Engineer: The target is a bacterial ParE-like toxin domain-containing protein, with this sequence: MTSRTTERFRSAYANLPDQVRRRVREAYRRFRDNPRHPSLQFRQVHTARPIYSARVGLGYRALAVIEGELIIWFWIGTHAEYDRLLRSL

The starting binder is this nanobody: EVQLVESGGGLVQPGGSLTLSCAASGFTFEILLMAWYRQAPGKKRELVAGIAFLGSTKYMDSVKGRFTISRDNAKNSVYLQMNSLRAEDTAVYYCAAWSPDNSARDYWGQGTLVTVSS

Backbone model:
């Protein structure tokens, strides 16, 4: 599996609190080892698009779009922001 | 700067065929999720077919086996081959694009009318 990030994802990541950034790195290591790790709750969250959500912890979630072995992480934010974004997707 | 332009709509008899084209400009095309939607008068817009950036496809049940979506990254274009057309396929067909680079927005073309009538 090949992971990529968008510039907007990287910018949002850089603006996260230090504690949240550590949790993102830990979540990514778990994802790399096993995308089905229960703590990630990795699942498709859009009916028409291959958009997936992963739980980061501390009330944060990340979104990716996936095809085959390619995954593009494009969003990260709080669960409240995530809920609003899903309603607009 | 960013544009989707559909073409290829028209009047066709039941059982006939049409090919719709959508040319995209102003995008990084190879990472786009592309789709065709349609809307008949008085109906909600519905997804017809989608194609992801590595070529995986999805179709609504009523068009499976009759319609084929494809993309040509060299031409920044997506196509919908429609075969065995039926009266119920009559609608305005819209090309749509979604990019992870600008995930808050969908982009839409102007639509192209397909009429299937005797």
């Amino acid at each position: 599996m090949t992971s990529r990030t968008t510039e907007r994802f990287r910018s949002a990541y850089a603006n996260l609190p230090d504690q949240v950034r550590r949790r993102v790195r830990e979540a990514y290591r778990r994802f790399r080892d096993n995308p089905r790790h229960p703590s990630l709750q990795f699942r498709q969250v859009h009916t028409a698009r291959p958009i997936y959500s992963a739980r980061v912890g501390l009330g944060y979630r990340a979104l990716a779009v996936i095809e085959g072995e390619l995954i593009i992480w494009f969003w990260i934010g709080t669960h409240a922001e995530y809920d609003r974004l899903l309603r607009s997707l | 700067e960013v544009q989707l332009v559909e073409s290829g709509g028209g009047l066709v008899q039941p059982g006939g065929s049409l090919t719709l084209s959508c040319a995209a400009s102003g995008f990084t095309f190879e990472i786009l999720l592309m789709a065709w939607y349609r809307q008949a008068p008085g109906k909600k817009r519905e997804l017809v077919a989608g194609i992801a950036f590595l070529g995986s496809t999805k179709y609504m049940d009523s068009v499976k086996g009759r319609f084929t979506i494809s993309r040509d990254n060299a031409k920044n274009s997506v196509y919908l081959q429609m075969n065995s057309l039926r009266a119920e396929d009559t609608a305005v067909y819209y090309c749509a694009a979604w990019s992870p680079d600008n995930s808050a927005r969908d982009y839409w073309g102007q639509g192209t009318l397909v009429t299937v009538s005797s």

Where do they meet?

Analyst: The site includes the target's strand residues Ile51, Val65, Ile72, Phe74 and Trp75, the charged Arg4, Arg49 and Glu67, and the helical Glu7, Arg8 and Leu85. Numbering is sequential along each chain, without an antibody scheme. All structures and outcomes here are computer predictions rather than measurements.

Engineer: What comes of changing the binder's leucine 33 to isoleucine in CDR1 and alanine 52 to leucine in CDR2?

Analyst: The pair is predicted to be helpful. Ile33 still rests against the target's Arg49 but gives up Pro50 and Val65. The longer Leu52 keeps alanine's contact with target Glu67 and also reaches Pro50, perhaps compensating. Neither mutation can be credited alone, and both enter the parent sequence, the best design so far.

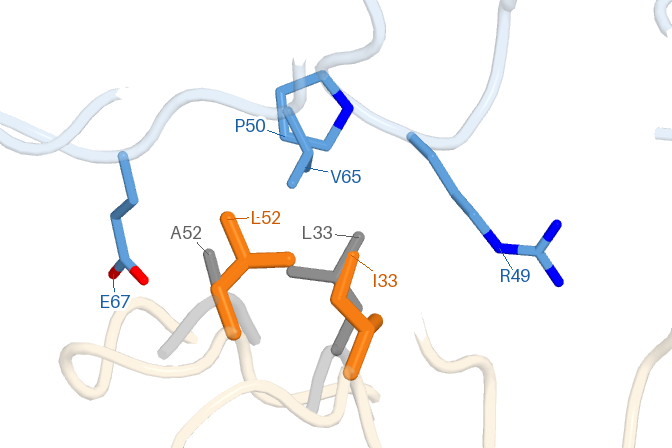
Leucine 33 to isoleucine and alanine 52 to leucine, with old side chains gray, new ones orange, and target Arg49, Pro50, Val65 and Glu67 blue. These views use one predicted model apiece and draw its polar contacts as dashes; the text counts only contacts that most of the models share.

Engineer: How about leucine 54 to histidine in CDR2, with serine 103 to methionine and alanine 104 to tyrosine in CDR3?

Analyst: That variant is predicted to bind far worse, so the parent sequence stays. His54 keeps leucine's contacts. Met103 extends beyond the target's Phe74 to Arg8, Trp75 and Leu85, and Tyr104 lies against Arg8 and Leu85, where alanine only grazed the surface. However, the binder's Asp101 loses its backbone hydrogen bond to target Arg8. Two bulky neighbors may crowd the loop.

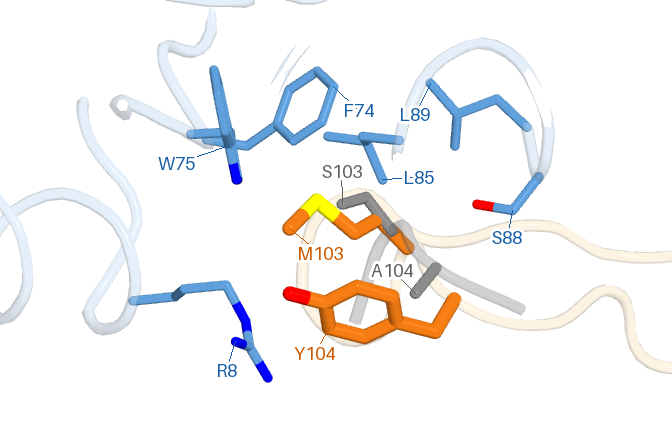
Serine 103 to methionine and alanine 104 to tyrosine, with target Arg8, Phe74, Trp75 and Leu85.

Engineer: And phenylalanine 29 to glutamate, in CDR1?

Analyst: It is expected to reduce affinity and is set aside. Phe29 had no stable partner, whereas Glu29 touches the target's Thr6 and hydrogen bonds to the backbone of Glu7. It also sits near Glu7's negative charge, and the binder's Ile31 and Phe53 lose packing. Either cost could outweigh the new bond.

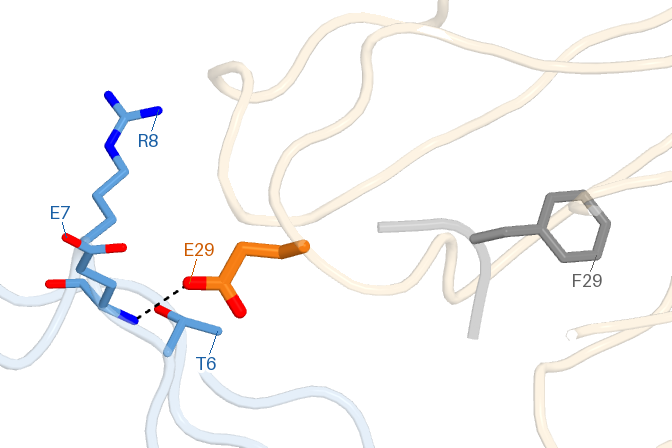
Phenylalanine 29 to glutamate near target Thr6, Glu7 and Arg8, with the old binder overlaid on the new pose.

Engineer: What if phenylalanine 29 to glutamate comes with glycine 55 to asparagine in CDR2 and serine 103 to leucine?

Analyst: Together they are expected to enhance affinity, and all three are carried forward. Glu29 now bonds to the backbone of the target's Glu7 and Arg8, without the close approach of like charges. Asn55 keeps glycine's backbone bond to target Glu67. Where serine met only Phe74, Leu103 covers the target's Arg8, Phe74, Trp75 and Leu85, plausibly burying a largely hydrophobic patch. The binder's Glu30 also gains a salt bridge to target Arg4. The individual contributions cannot be separated.

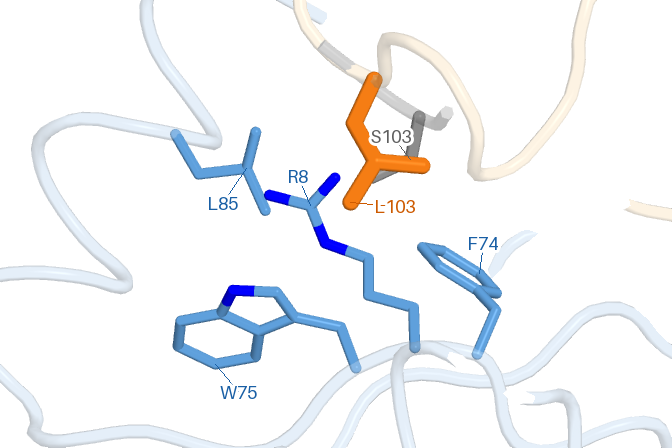
Serine 103 to leucine, with target Arg8, Phe74, Trp75 and Leu85.

Engineer: What does phenylalanine 53 to isoleucine do in CDR2?

Analyst: This variant is predicted to bind better and becomes the parent sequence. Both residues hold the target's Glu67 through their backbone, and the binder's Leu52 loses touch with target Pro50, so the contacts don't explain the gain. The ring had already lost packing, and a smaller side chain may simply be easier to accommodate.

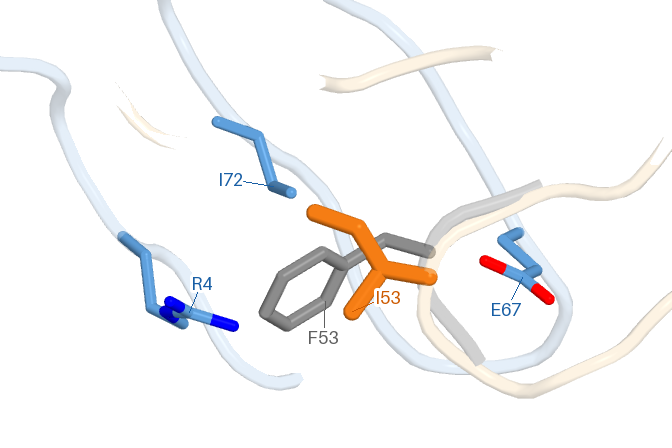
Phenylalanine 53 to isoleucine, with target Arg4, Glu67 and Ile72.

Engineer: Suppose we change leucine 54 to isoleucine, asparagine 55 to aspartate and leucine 103 to valine.

Analyst: The combination is predicted to be very harmful and is dropped. Positions 54 and 55 keep their contacts, although Asp55 brings a negative charge toward the target's Glu67. The shorter Val103 still meets target Phe74 and Leu85 but no longer Arg8 or Trp75. Underfilling that patch is one plausible cause.

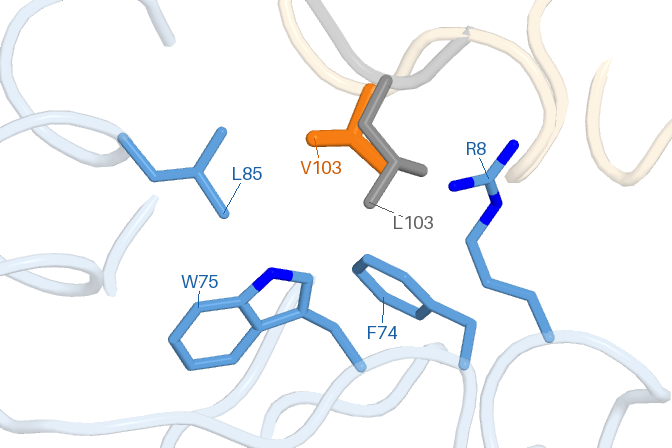
Leucine 103 to valine, with target Arg8, Phe74, Trp75 and Leu85.

Engineer: What about glutamate 29 to aspartate, isoleucine 53 to phenylalanine and, also in CDR2, serine 56 to asparagine?

Analyst: Predicted binding is worse, and the parent sequence stands. Asp29 preserves the bonds to the target's backbone, and Phe53 picks up target Ile72. Asn56 keeps its backbone bond to target Glu67 but lacks the one made by serine's hydroxyl. That loss may contribute, as may undoing the helpful mutation at 53.

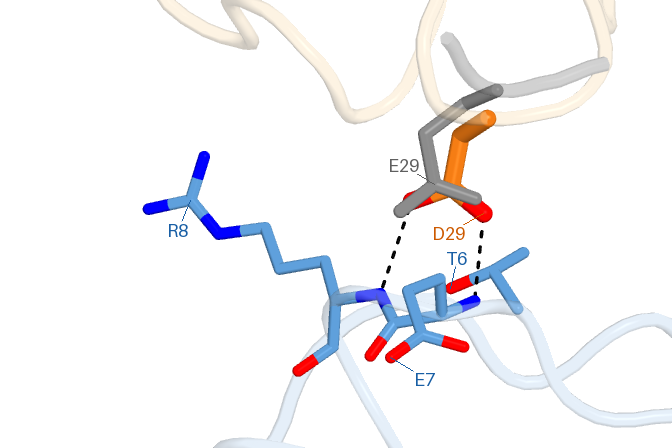
Glutamate 29 to aspartate, with target Thr6, Glu7 and Arg8.

Engineer: And asparagine 55 to glutamate with alanine 104 to serine?

Analyst: They are predicted to be harmless, but offer no gain and are not kept. Glu55 makes the same backbone bond to the target's Glu67, and Ser104, like alanine, only brushes target Ser88. A negative charge at 55 therefore seems tolerable, which weakens charge as an explanation for the Asp55 variant.

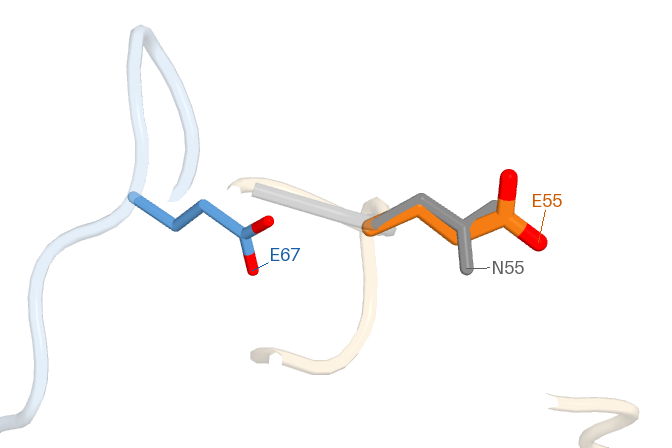
Asparagine 55 to glutamate, with target Glu67.

Engineer: How do glutamate 29 to arginine and leucine 54 to valine fare?

Analyst: They are expected to reduce affinity sharply and are discarded. Arg29 loses the bonds to the backbone of target Glu7 and Arg8, and puts a positive charge beside Arg8. Val54 keeps the target's Leu70 but loses both its backbone bond and its packing with Glu67. The whole binder shifts, and its Glu30 parts from target Arg4. Repulsion could drive this, though valine may share the blame.

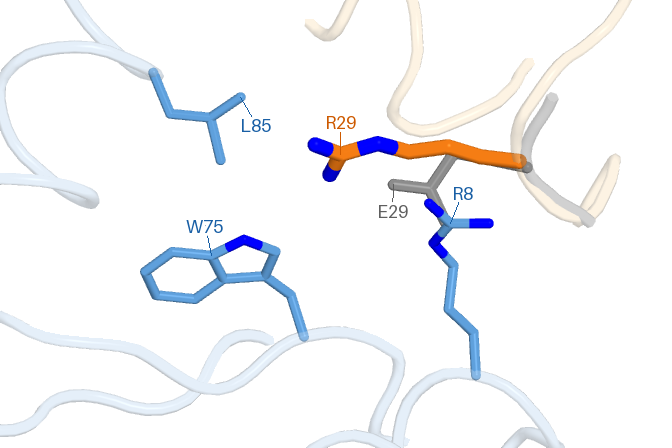
Glutamate 29 to arginine with target Arg8, Trp75 and Leu85, the old binder overlaid on the new pose.

Engineer: What about asparagine 55 to histidine alone?

Analyst: Predicted binding is about the same, so asparagine stays. The bond to the target's Glu67 persists, as it comes from the binder's main chain, which histidine supplies equally well.

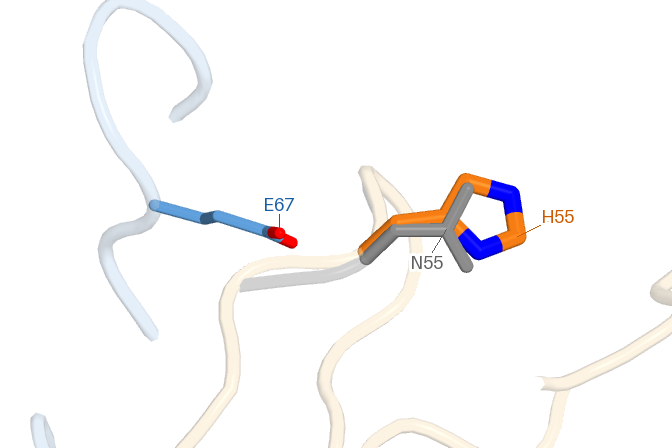
Asparagine 55 to histidine, with target Glu67.

Engineer: What follows from glutamate 30 to valine in CDR1 and lysine 58 to valine in CDR2?

Analyst: The pair is predicted to be harmless, leaving the parent sequence in place. Val30 forfeits the salt bridge to the target's Arg4 and just skims Thr6. Val58 loses lysine's hydrogen bond to the backbone of target Ala48. These polar links apparently add little, perhaps because water is nearly as good a partner for them.

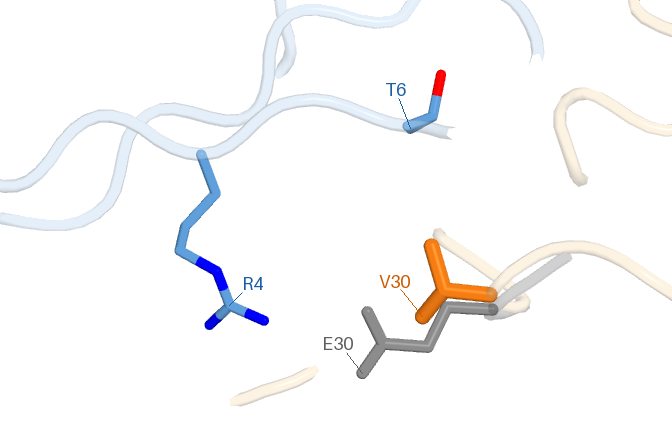
Glutamate 30 to valine, with target Arg4 and Thr6.

Engineer: And glutamate 29 to aspartate by itself?

Analyst: No real change in affinity is expected, and glutamate remains. The shorter acid still bonds to the backbone of the target's Glu7 and Arg8, and also touches Thr6. This suggests that the earlier loss with Asp29, Phe53 and Asn56 came from the binder's CDR2 mutations.

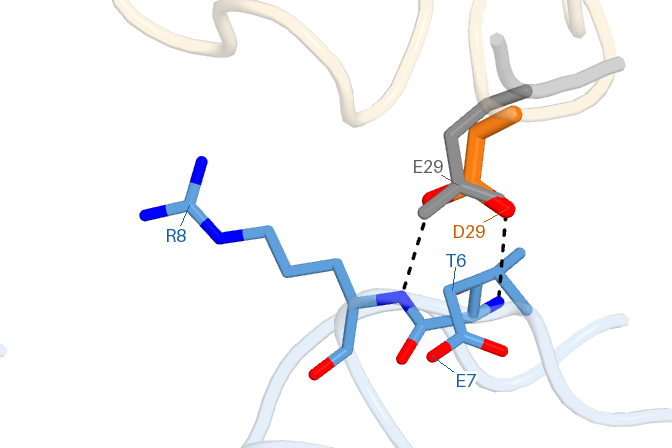
Glutamate 29 to aspartate, beside target Thr6, Glu7 and Arg8.

Engineer: How does asparagine 55 to tyrosine do?

Analyst: It is predicted to be neutral and is not adopted. The backbone bond to the target's Glu67 holds, and the aromatic ring finds no new partner.

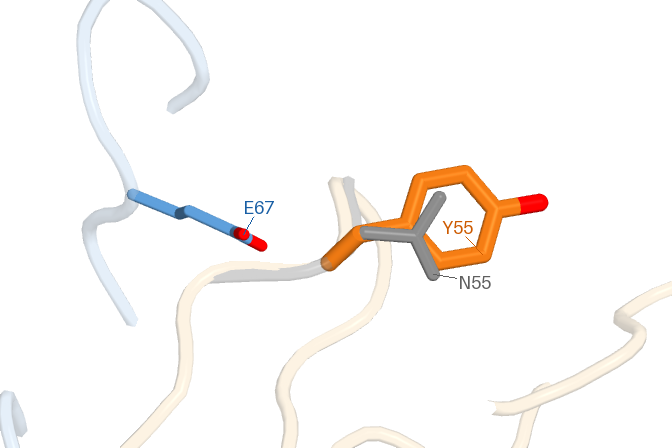
Asparagine 55 to tyrosine, with target Glu67.

Engineer: What of glutamate 29 to aspartate with leucine 103 to phenylalanine?

Analyst: This variant is predicted to bind far worse and is left behind. Asp29 keeps glutamate's contacts and was harmless alone, which points to Phe103. The ring touches the target's Arg8, Trp75 and Leu85 but misses Phe74, while the binder's Trp98 loses target Leu89. A flat, rigid ring probably fits this patch less well than leucine's branched tip.

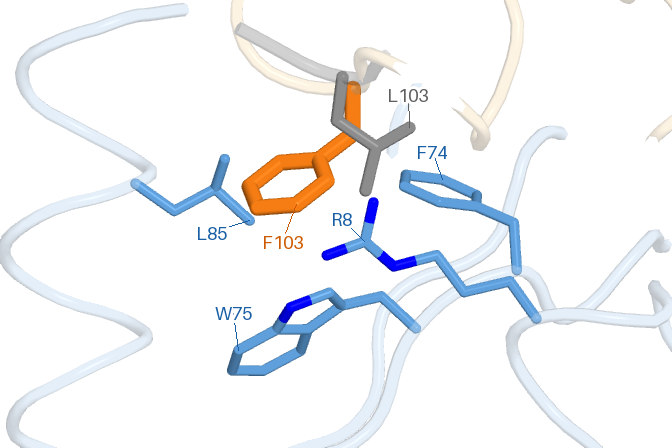
Leucine 103 to phenylalanine, with target Arg8, Phe74, Trp75 and Leu85.

Engineer: And asparagine 55 to lysine, with tryptophan 98 to tyrosine in CDR3?

Analyst: A large drop in affinity is expected, so neither is kept. Lys55 retains the backbone bond at a position that has tolerated varied side chains. Tyr98 holds the target's Arg49, Ile51 and Leu89 but loses Val65 and Phe74. The likelier cause is that its single ring cannot span the hydrophobic surface that tryptophan covers.

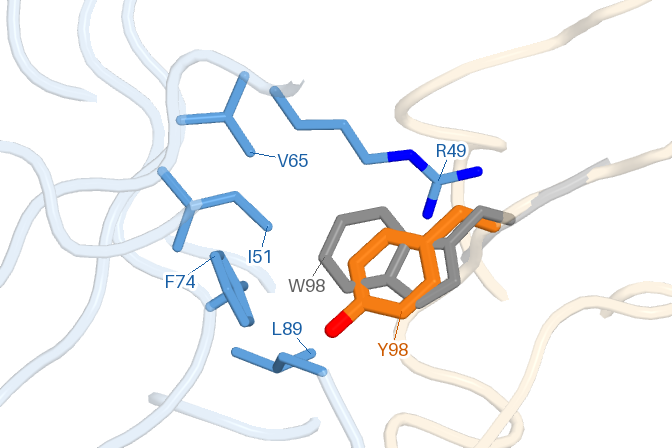
Tryptophan 98 to tyrosine, with target Arg49, Ile51, Val65, Phe74 and Leu89.

Engineer: What happens with glutamate 29 to aspartate, leucine 52 to arginine and isoleucine 53 to leucine?

Analyst: They are predicted to be very harmful together, and the parent sequence is retained. Asp29 and Leu53 preserve their predecessors' hydrogen bonds. Arg52 stays against the target's Glu67 and adds Pro50 and a bond to the backbone of Ile66. Elsewhere, though, the binder's Leu32, Lys58 and Trp98 lose target Phe74, Ala48 and Leu89, respectively. Accommodating the long arginine may disturb the wider fit, but Leu53 could also matter.

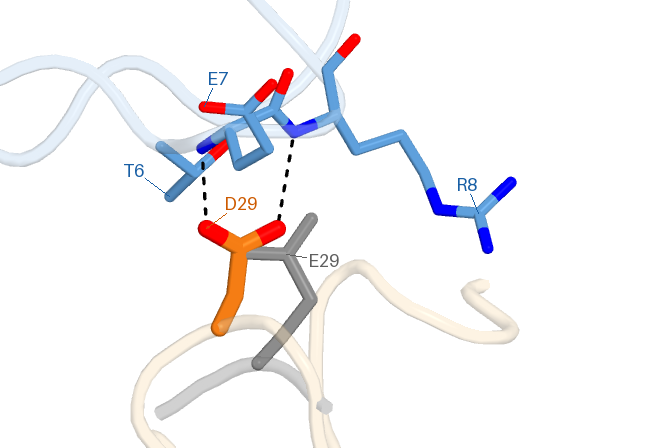
Glutamate 29 to aspartate, near target Thr6, Glu7 and Arg8.

Engineer: Which design is best overall?

Analyst: It is this one: EVQLVESGGGLVQPGGSLTLSCAASGFTEEILIMAWYRQAPGKKRELVAGILILNSTKYMDSVKGRFTISRDNAKNSVYLQMNSLRAEDTAVYYCAAWSPDNLARDYWGQGTLVTVSS

It carries phenylalanine 29 to glutamate, leucine 33 to isoleucine, alanine 52 to leucine, phenylalanine 53 to isoleucine, glycine 55 to asparagine and serine 103 to leucine. It is predicted to bind far better than the start, and its interface is modelled with confidence.

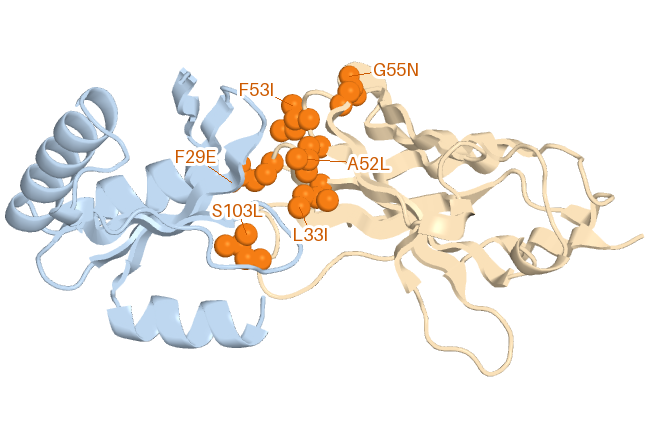
The final complex, with the target pale blue, the binder pale orange and the side chains that differ from the start as orange spheres.

Engineer: So what does this target want from a binder?

Analyst: The predictions favor well-fitted hydrophobic side chains in CDR3: Trp98 across the target's Ile51, Val65 and Phe74, and Leu103 among its Arg8, Phe74, Trp75 and Leu85. In CDR2, they favor backbone bonds from positions 53 to 56 to target Glu67, with leucine at 52 and 54, isoleucine at 53 and serine's hydroxyl at 56. In CDR1, either acid at 29 can bond to the backbone of target Glu7 and Arg8, although glutamate was harmful when introduced alone. The binder's Leu32, Pro100 and Asp106 also make contacts, but were never varied. Position 55 is permissive, and the polar links from 30 and 58 appear dispensable.

The predictions argue against a smaller ring at 98, valine or phenylalanine at 103, bulk at both 103 and 104, and arginine at 29 or 52, though each warning rests on combined mutations. Added local contacts do not reliably improve predicted binding when the rest of the interface loses its fit.